The target is a DUF4879 domain-containing protein from Chromobacteriaceae, or possibly one domain of it: MKKKIAFYFALSFVVIHNAQAEDGDWIFVTRKVESPVVERAMAMAEAMRPSDDFMSQGKWAHAPLRDIPGGGEGYYALKQSGSIVKMGKGRIAYIATFKHINGSDESLGRYFVETKDCNRKKGRVWFGDVEGNANGNWGSFAIGDNTMNSHIAGILCNSYALTKNNKN

The starting binder is a nanobody (VHH): QVQLAETGGGLVQPGGARTLSCAASESISRFIGMGWYRQAPGKPRELVAEIRFDGGTNYGDSLKGRFTISRDNAANTVNLQMNNLAPEDTALYYCNAGLLTLRGVLDYWGQGTQVTVSS

This is the structural model for those sequences.
Amino acid sequence: MKKKIAFYFALSFVVIHNAQAEDGDWIFVTRKVESPVVERAMAMAEAMRPSDDFMSQGKWAHAPLRDIPGGGEGYYALKQSGSIVKMGKGRIAYIATFKHINGSDESLGRYFVETKDCNRKKGRVWFGDVEGNANGNWGSFAIGDNTMNSHIAGILCNSYALTKNNKN
Amino acid sequence: QVQLAETGGGLVQPGGARTLSCAASESISRFIGMGWYRQAPGKPRELVAEIRFDGGTNYGDSLKGRFTISRDNAANTVNLQMNNLAPEDTALYYCNAGLLTLRGVLDYWGQGTQVTVSS
């Protein structure tokens, strides 16, 4: 059942407007943490690169935009891209635009969690394409288990909670 | 509701050491990062140390390697080891945790724990 919901999402999602998405509009969400050996190799490679990537020095208090080391895997979310969508039969999801980085590869997608799973703090995060069609691509999450899925679901659920409070 | 509780403050002699601990009411792995800030009377609050969910750390410039932040997932705490304390380290130390949203980070703060360095 849940694997077939992508059809209803494809035409109801807001189209991403290219002119509004800049490099500064992305929020770092999570990255894959490698073995200590690989982490040391990534750190050595970063230290040997030209200093122009060093411009983030002293900017820690701001949300870091370059937290995925070269060759690594991780996710960014587009600022303010979140919305509530209806899935039919009284089911509601929270969806947003994400960028997936894996080495030199980038892809955009619209990922979502049913709001009941946010309330339960566990469930499935769905990895839709740019039109929101997930086609059975989901991962399990539990809030607090420190997996990439839990952080992706986390930003979705945290943002949904803000819409419910509406006073902020 | 996120609640943070600091422990480990108190009176310490110059050159001494202290470990501050911050316990969270929810899994510390829920946050994008946690850290410690401090504020002395009449001074602005300043970063002491922070640790991200992936283990990355950052320290305030004036600490000269004397402080170390660590995460204890089993105890669900974030700890600050402070060494070679001096009178200028006297301050109220606050635990901070950041909850990531699409509009930015929501900061949660503890009540603070006083560290006083005096002879």

The site includes a target helix bearing H151, I155, N158, S159 and L162, with nearby strands and loops. The binder's CDR3 lays L99, L100, T101, L102 and L106 along this helix. In CDR1, R30 hydrogen-bonds to target N158, while in CDR2, E50 and F53 rest against target W60 and H151.

All structures and binding effects described here are computed predictions, not measurements. Numbering is sequential along each chain and follows no antibody scheme.

## Mutant 1

Problem: What do S29->A in CDR1 and F53->R in CDR2 do to the starting binder?

Solution: By the model, this mutant is far less likely to bind. Originally, S29 grazes target G144, and F53 lies against target H151 with a backbone hydrogen bond to N146. The mutant cannot be placed reliably, so its contacts offer no explanation, and neither mutation can be blamed alone. The starting binder remains the current lead.

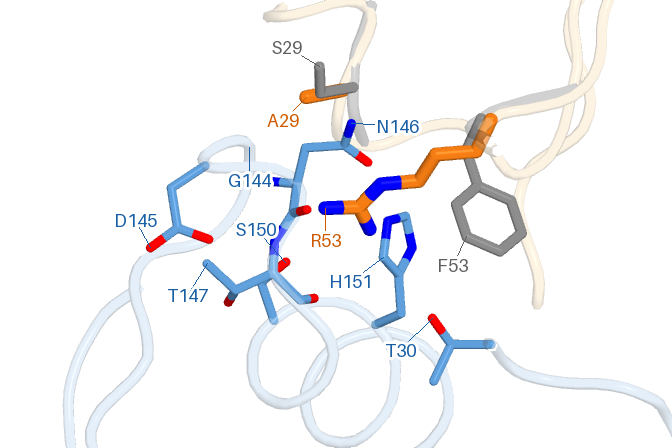
S29->A and F53->R overlaid on the starting pose near target G144, N146 and H151, with old side chains gray, new ones orange and target residues blue. These views use one predicted model apiece and draw its polar contacts as dashes; only those that persist from model to model count as bonds in the text.

## Mutant 2

Problem: What if F53->R is paired with R30->F in CDR1?

Solution: The model finds this pair more likely to bind, and it becomes the current lead. F30 packs against target I143, G154 and C157, and a backbone hydrogen bond to N158 replaces the bond R30 made. R53 keeps the contact with target H151 and trades the N146 bond for one to the backbone of target V29. Both nonpolar packing and the new bond may help, but their shares cannot be separated.

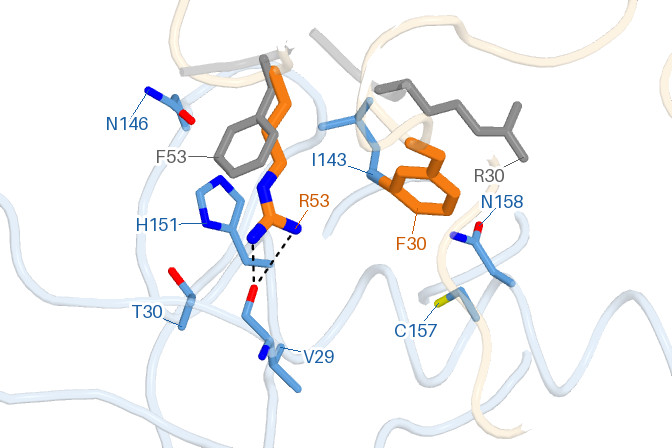
R30->F and F53->R with target V29, I143, H151, C157 and N158.

## Mutant 3

Problem: How does G98->Q in CDR3 compare with the current lead?

Solution: It is about as likely to bind, by the model, and is not kept. Glycine only brushes target W60, whereas glutamine hydrogen-bonds to it. The binder also shifts its pose, which may offset the added bond.

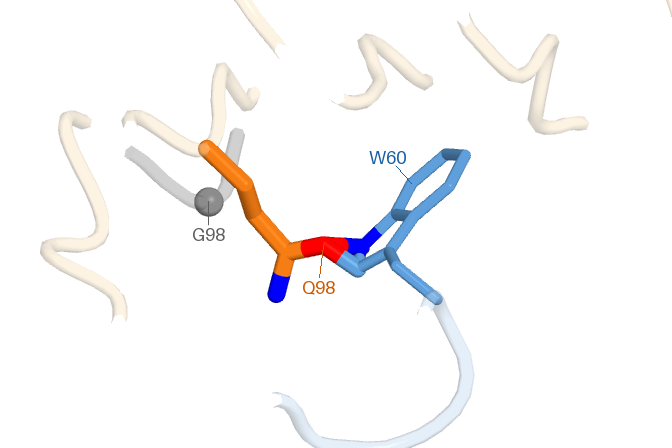
G98->Q beside target W60.

## Mutant 4

Problem: What follows from R53->S in CDR2?

Solution: Predicted binding becomes far less likely, so R53 stays. Serine makes no stable contact, probably because it is too short to reach target V29 and H151. In CDR1, S29 also loses its packing on target I143, and F30 its backbone bond to target N158.

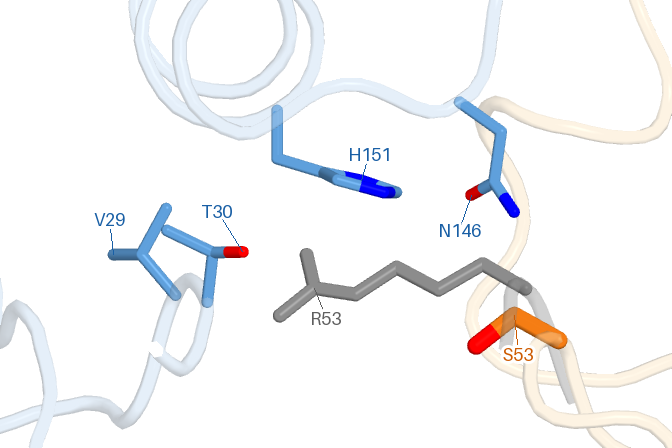
R53->S with target V29, T30, N146 and H151.

## Mutant 5

Problem: How does T101->L in CDR3 fare?

Solution: The mutant is far less likely to bind, by the model, and is dropped. Leucine keeps threonine's contact with target L162 and adds N158, while binder S29 moves from target I143 to G144. These contacts do not explain so large a loss.

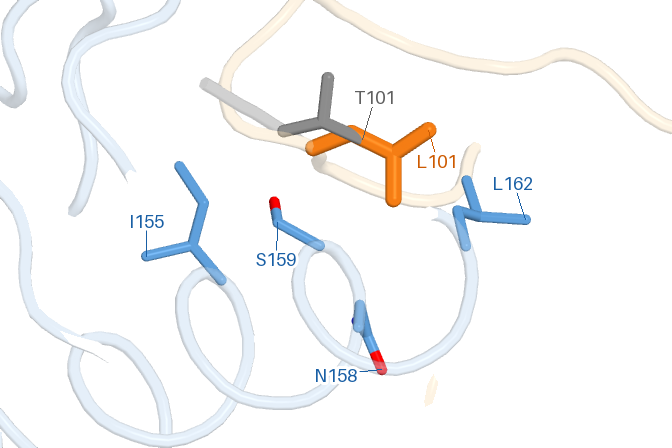
T101->L near target I155, N158, S159 and L162.

## Mutant 6

Problem: What is the effect of G56->R in CDR2?

Solution: The model makes this mutant more likely to bind, and R56 joins the current lead. Glycine has no lasting contact here. Arginine rests on target A43 and forms a salt bridge with E46, both helical residues, so its length and positive charge plausibly extend the interface.

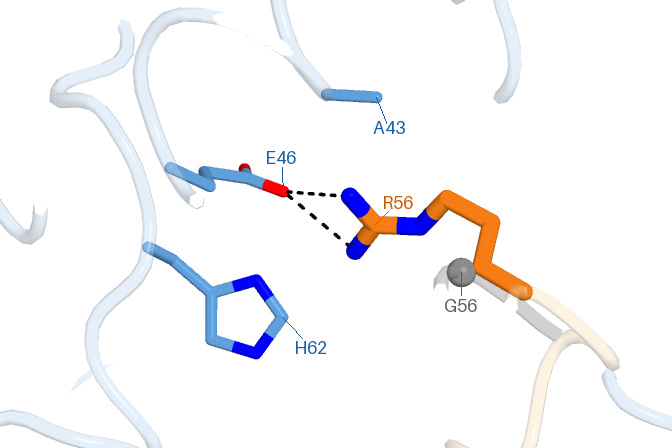
G56->R with target A43, E46 and H62.

## Mutant 7

Problem: What does the charge reversal R103->E in CDR3 do?

Solution: Binding is more likely, by the model, and E103 is carried forward. Arginine only skims target I27, L162 and N166, while glutamate hydrogen-bonds to target Q80. A carboxylate is a good acceptor for a glutamine amide, and that defined pairing may be worth more than glancing contacts.

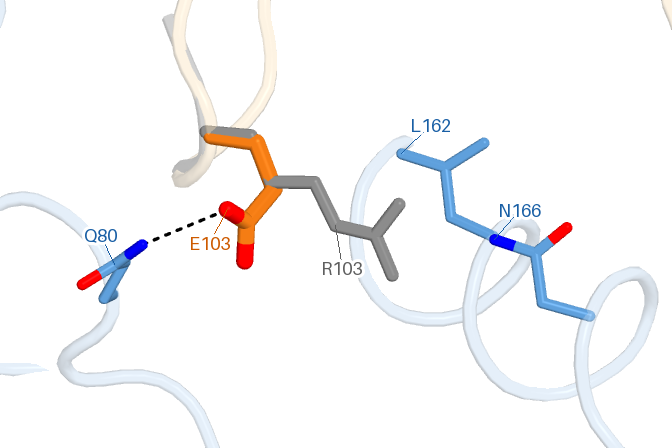
R103->E with target Q80, L162 and N166.

## Mutant 8

Problem: How does the current lead respond to S29->D in CDR1?

Solution: The modelled likelihood of binding is essentially unchanged, and S29 stays. Aspartate lies against target I143, as serine does, and also meets G144. Its charge gains no salt bridge, which may be why it adds little.

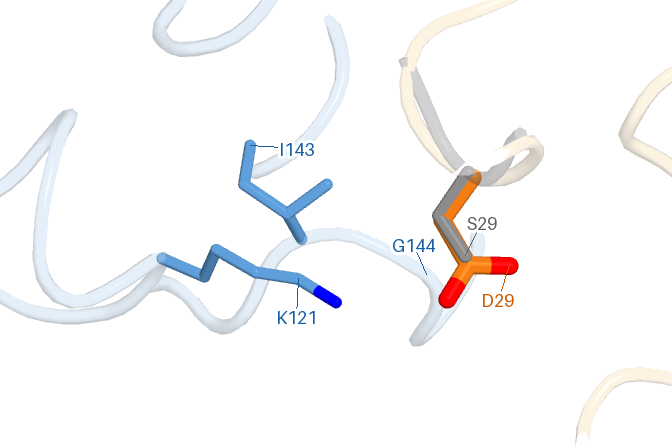
S29->D near target K121, I143 and G144.

## Mutant 9

Problem: What comes of L99->V in CDR3?

Solution: Valine leaves the binder less likely to bind, by the model, so L99 is retained. Both side chains touch target N158, and the differences lie elsewhere. Binder E26 gains a salt bridge to target K121, Y37 hydrogen-bonds to target K59, and S29 slides from target I143 to G144. However, F30 loses its packing on target K121 and its backbone bond to N158, which may outweigh those gains.

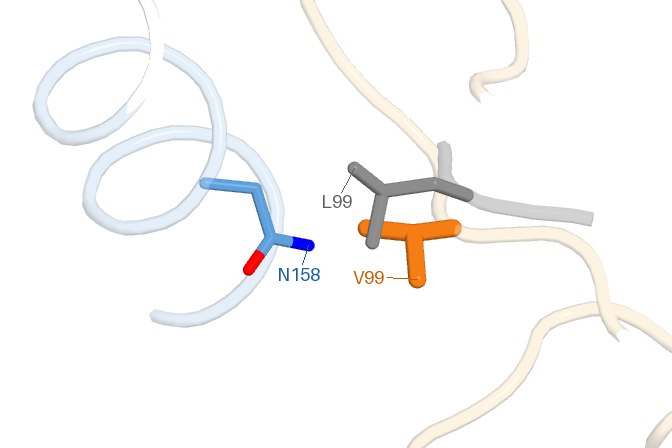
L99->V beside target N158.

## Mutant 10

Problem: What happens with S29->T in CDR1?

Solution: This mutant is far less likely to bind in the model and is set aside. Threonine exchanges packing on target I143 for a hydrogen bond to the G144 backbone. Binder F30 loses its contact with target K121 and its backbone bond to N158, and binder R52 moves from target W60 to H62. Since aspartate is tolerated, threonine's branching close to the backbone may be what unsettles the loop.

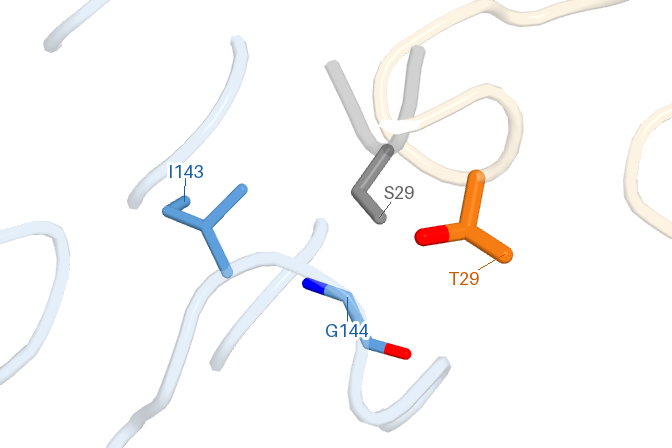
S29->T with target I143 and G144.

## Mutant 11

Problem: How does R53->H in CDR2 compare?

Solution: By the model, binding is far less likely, and the current lead stands. Histidine still meets target H151 but lacks the bond to the backbone of target V29. Binder R56 also leaves target A43, although R52 gains a bond to the target W60 backbone. Together with the serine result, this suggests that arginine's reach as a hydrogen-bond donor matters.

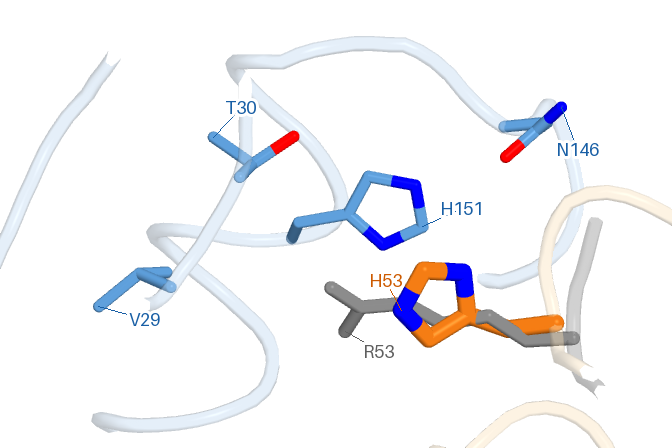
R53->H with target V29, T30, N146 and H151.

## Mutant 12

Problem: What do S29->A in CDR1 and L106->W in CDR3 do together?

Solution: They make binding less likely, by the model, and neither is kept. A29 gives up target I143 and only grazes N158, while W106 rests on target L162 as leucine does. Binder F30 loses target K121, and D107 loses its salt bridge to target K59. New contacts from binder R52 to the target W60 backbone and from N73 to target G144 apparently do not compensate. Either mutation, or both, could be responsible.

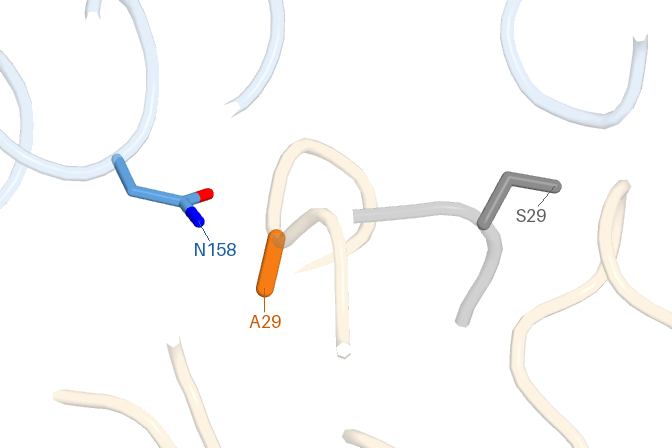
S29->A near target N158, with the earlier binder overlaid on the mutant's pose.

## Mutant 13

Problem: What results from R56->Y in CDR2?

Solution: The model rates it less likely to bind, so R56 remains. Tyrosine preserves the packing on target A43 but cannot form the salt bridge with E46. Binder R52 now touches target E46 and loses its bond to the A61 backbone. The comparison suggests that charge, beyond bulk, contributes at position 56.

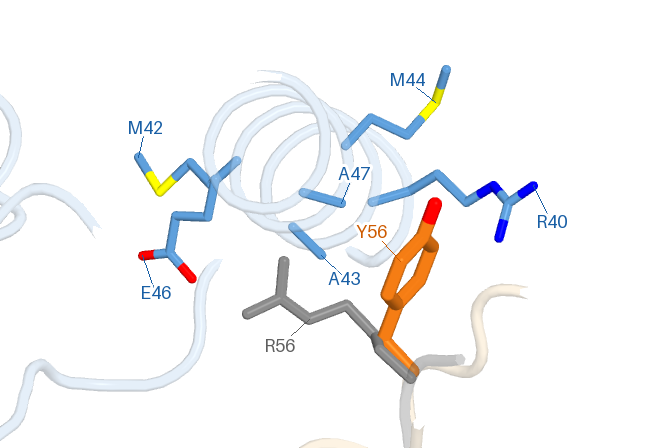
R56->Y with target M42, A43, E46 and their neighbors.

## Mutant 14

Problem: How does L102->Q in CDR3 fare?

Solution: It is far less likely to bind, by the model, and is rejected. Glutamine keeps the backbone bonds to target Q80 and S159 and the packing on A96 and S159, and adds a hydrogen bond to S81. It loses target I155, however, while binder E103 loses its bond to target Q80 and R52 its contact with target W60. A polar amide probably suits this partly nonpolar spot less well than leucine.

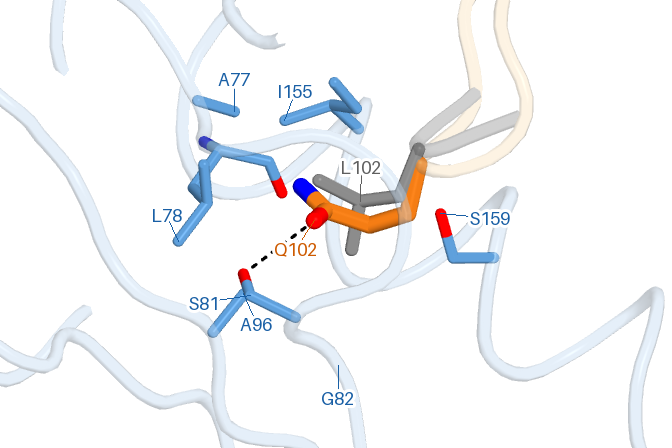
L102->Q among target S81, A96, I155 and S159.

## Mutant 15

Problem: What is the effect of E103->T in CDR3?

Solution: Predicted binding is less likely, and E103 stays. Threonine makes only faint contact with target I27, Q80 and L162. Like the original arginine, it lacks the hydrogen bond to Q80, which supports that bond as the source of glutamate's advantage.

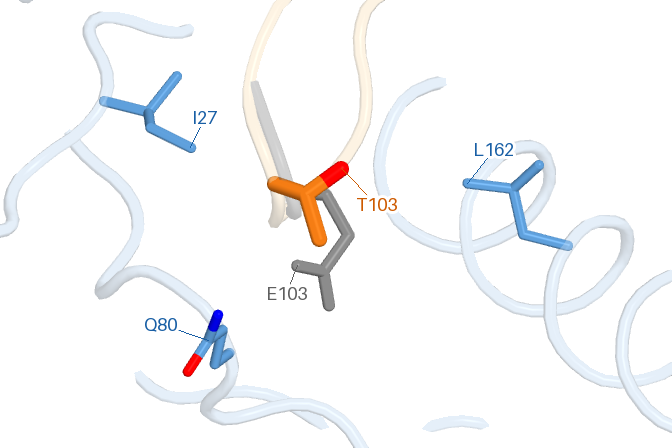
E103->T with target I27, Q80 and L162.

## What the target favors

The best design is mutant 7, which carries R30->F, F53->R, G56->R and R103->E. By the model, it is far more likely to bind than the starting nanobody, and its interface is predicted with confidence.

Its sequence is: QVQLAETGGGLVQPGGARTLSCAASESISFFIGMGWYRQAPGKPRELVAEIRRDGRTNYGDSLKGRFTISRDNAANTVNLQMNNLAPEDTALYYCNAGLLTLEGVLDYWGQGTQVTVSS

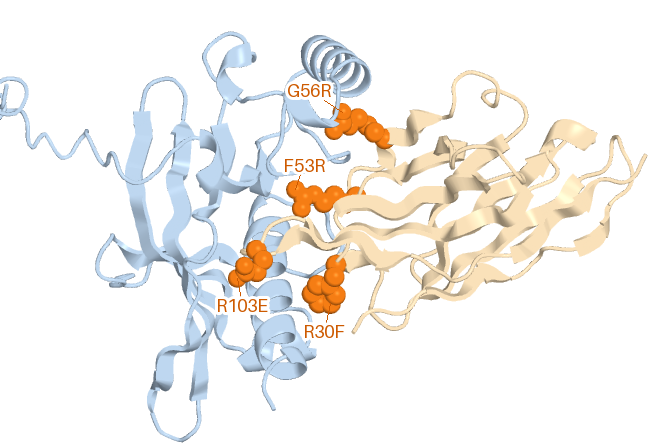
The whole final complex, with the target pale blue, the binder pale orange and side chains that differ from the start as orange spheres.

The predictions favor a largely nonpolar CDR3 along the target helix, with L99, L100, T101, L102 and L106 covering target I155, N158, S159 and L162. Leucine is preferred to valine at 99 and to glutamine at 102, and threonine to leucine at 101. Polar contacts flank this core: binder E103 accepts a hydrogen bond from target Q80, and D107 pairs with target K59.

In CDR2, they favor long, positive side chains, with R53 reaching the backbone of target V29 and R56 pairing with target E46. In CDR1, they favor aromatic F30 against target K121, I143 and N158, although it is tested only in combination, with serine or aspartate at binder position 29.

The predictions argue against threonine at binder position 29, serine or histidine at 53, and giving up the charge at 56 or the hydrogen bond at 103. They also caution against valuing a new contact alone, since several mutants that gain one lose others, often at binder F30, and come out less likely to bind.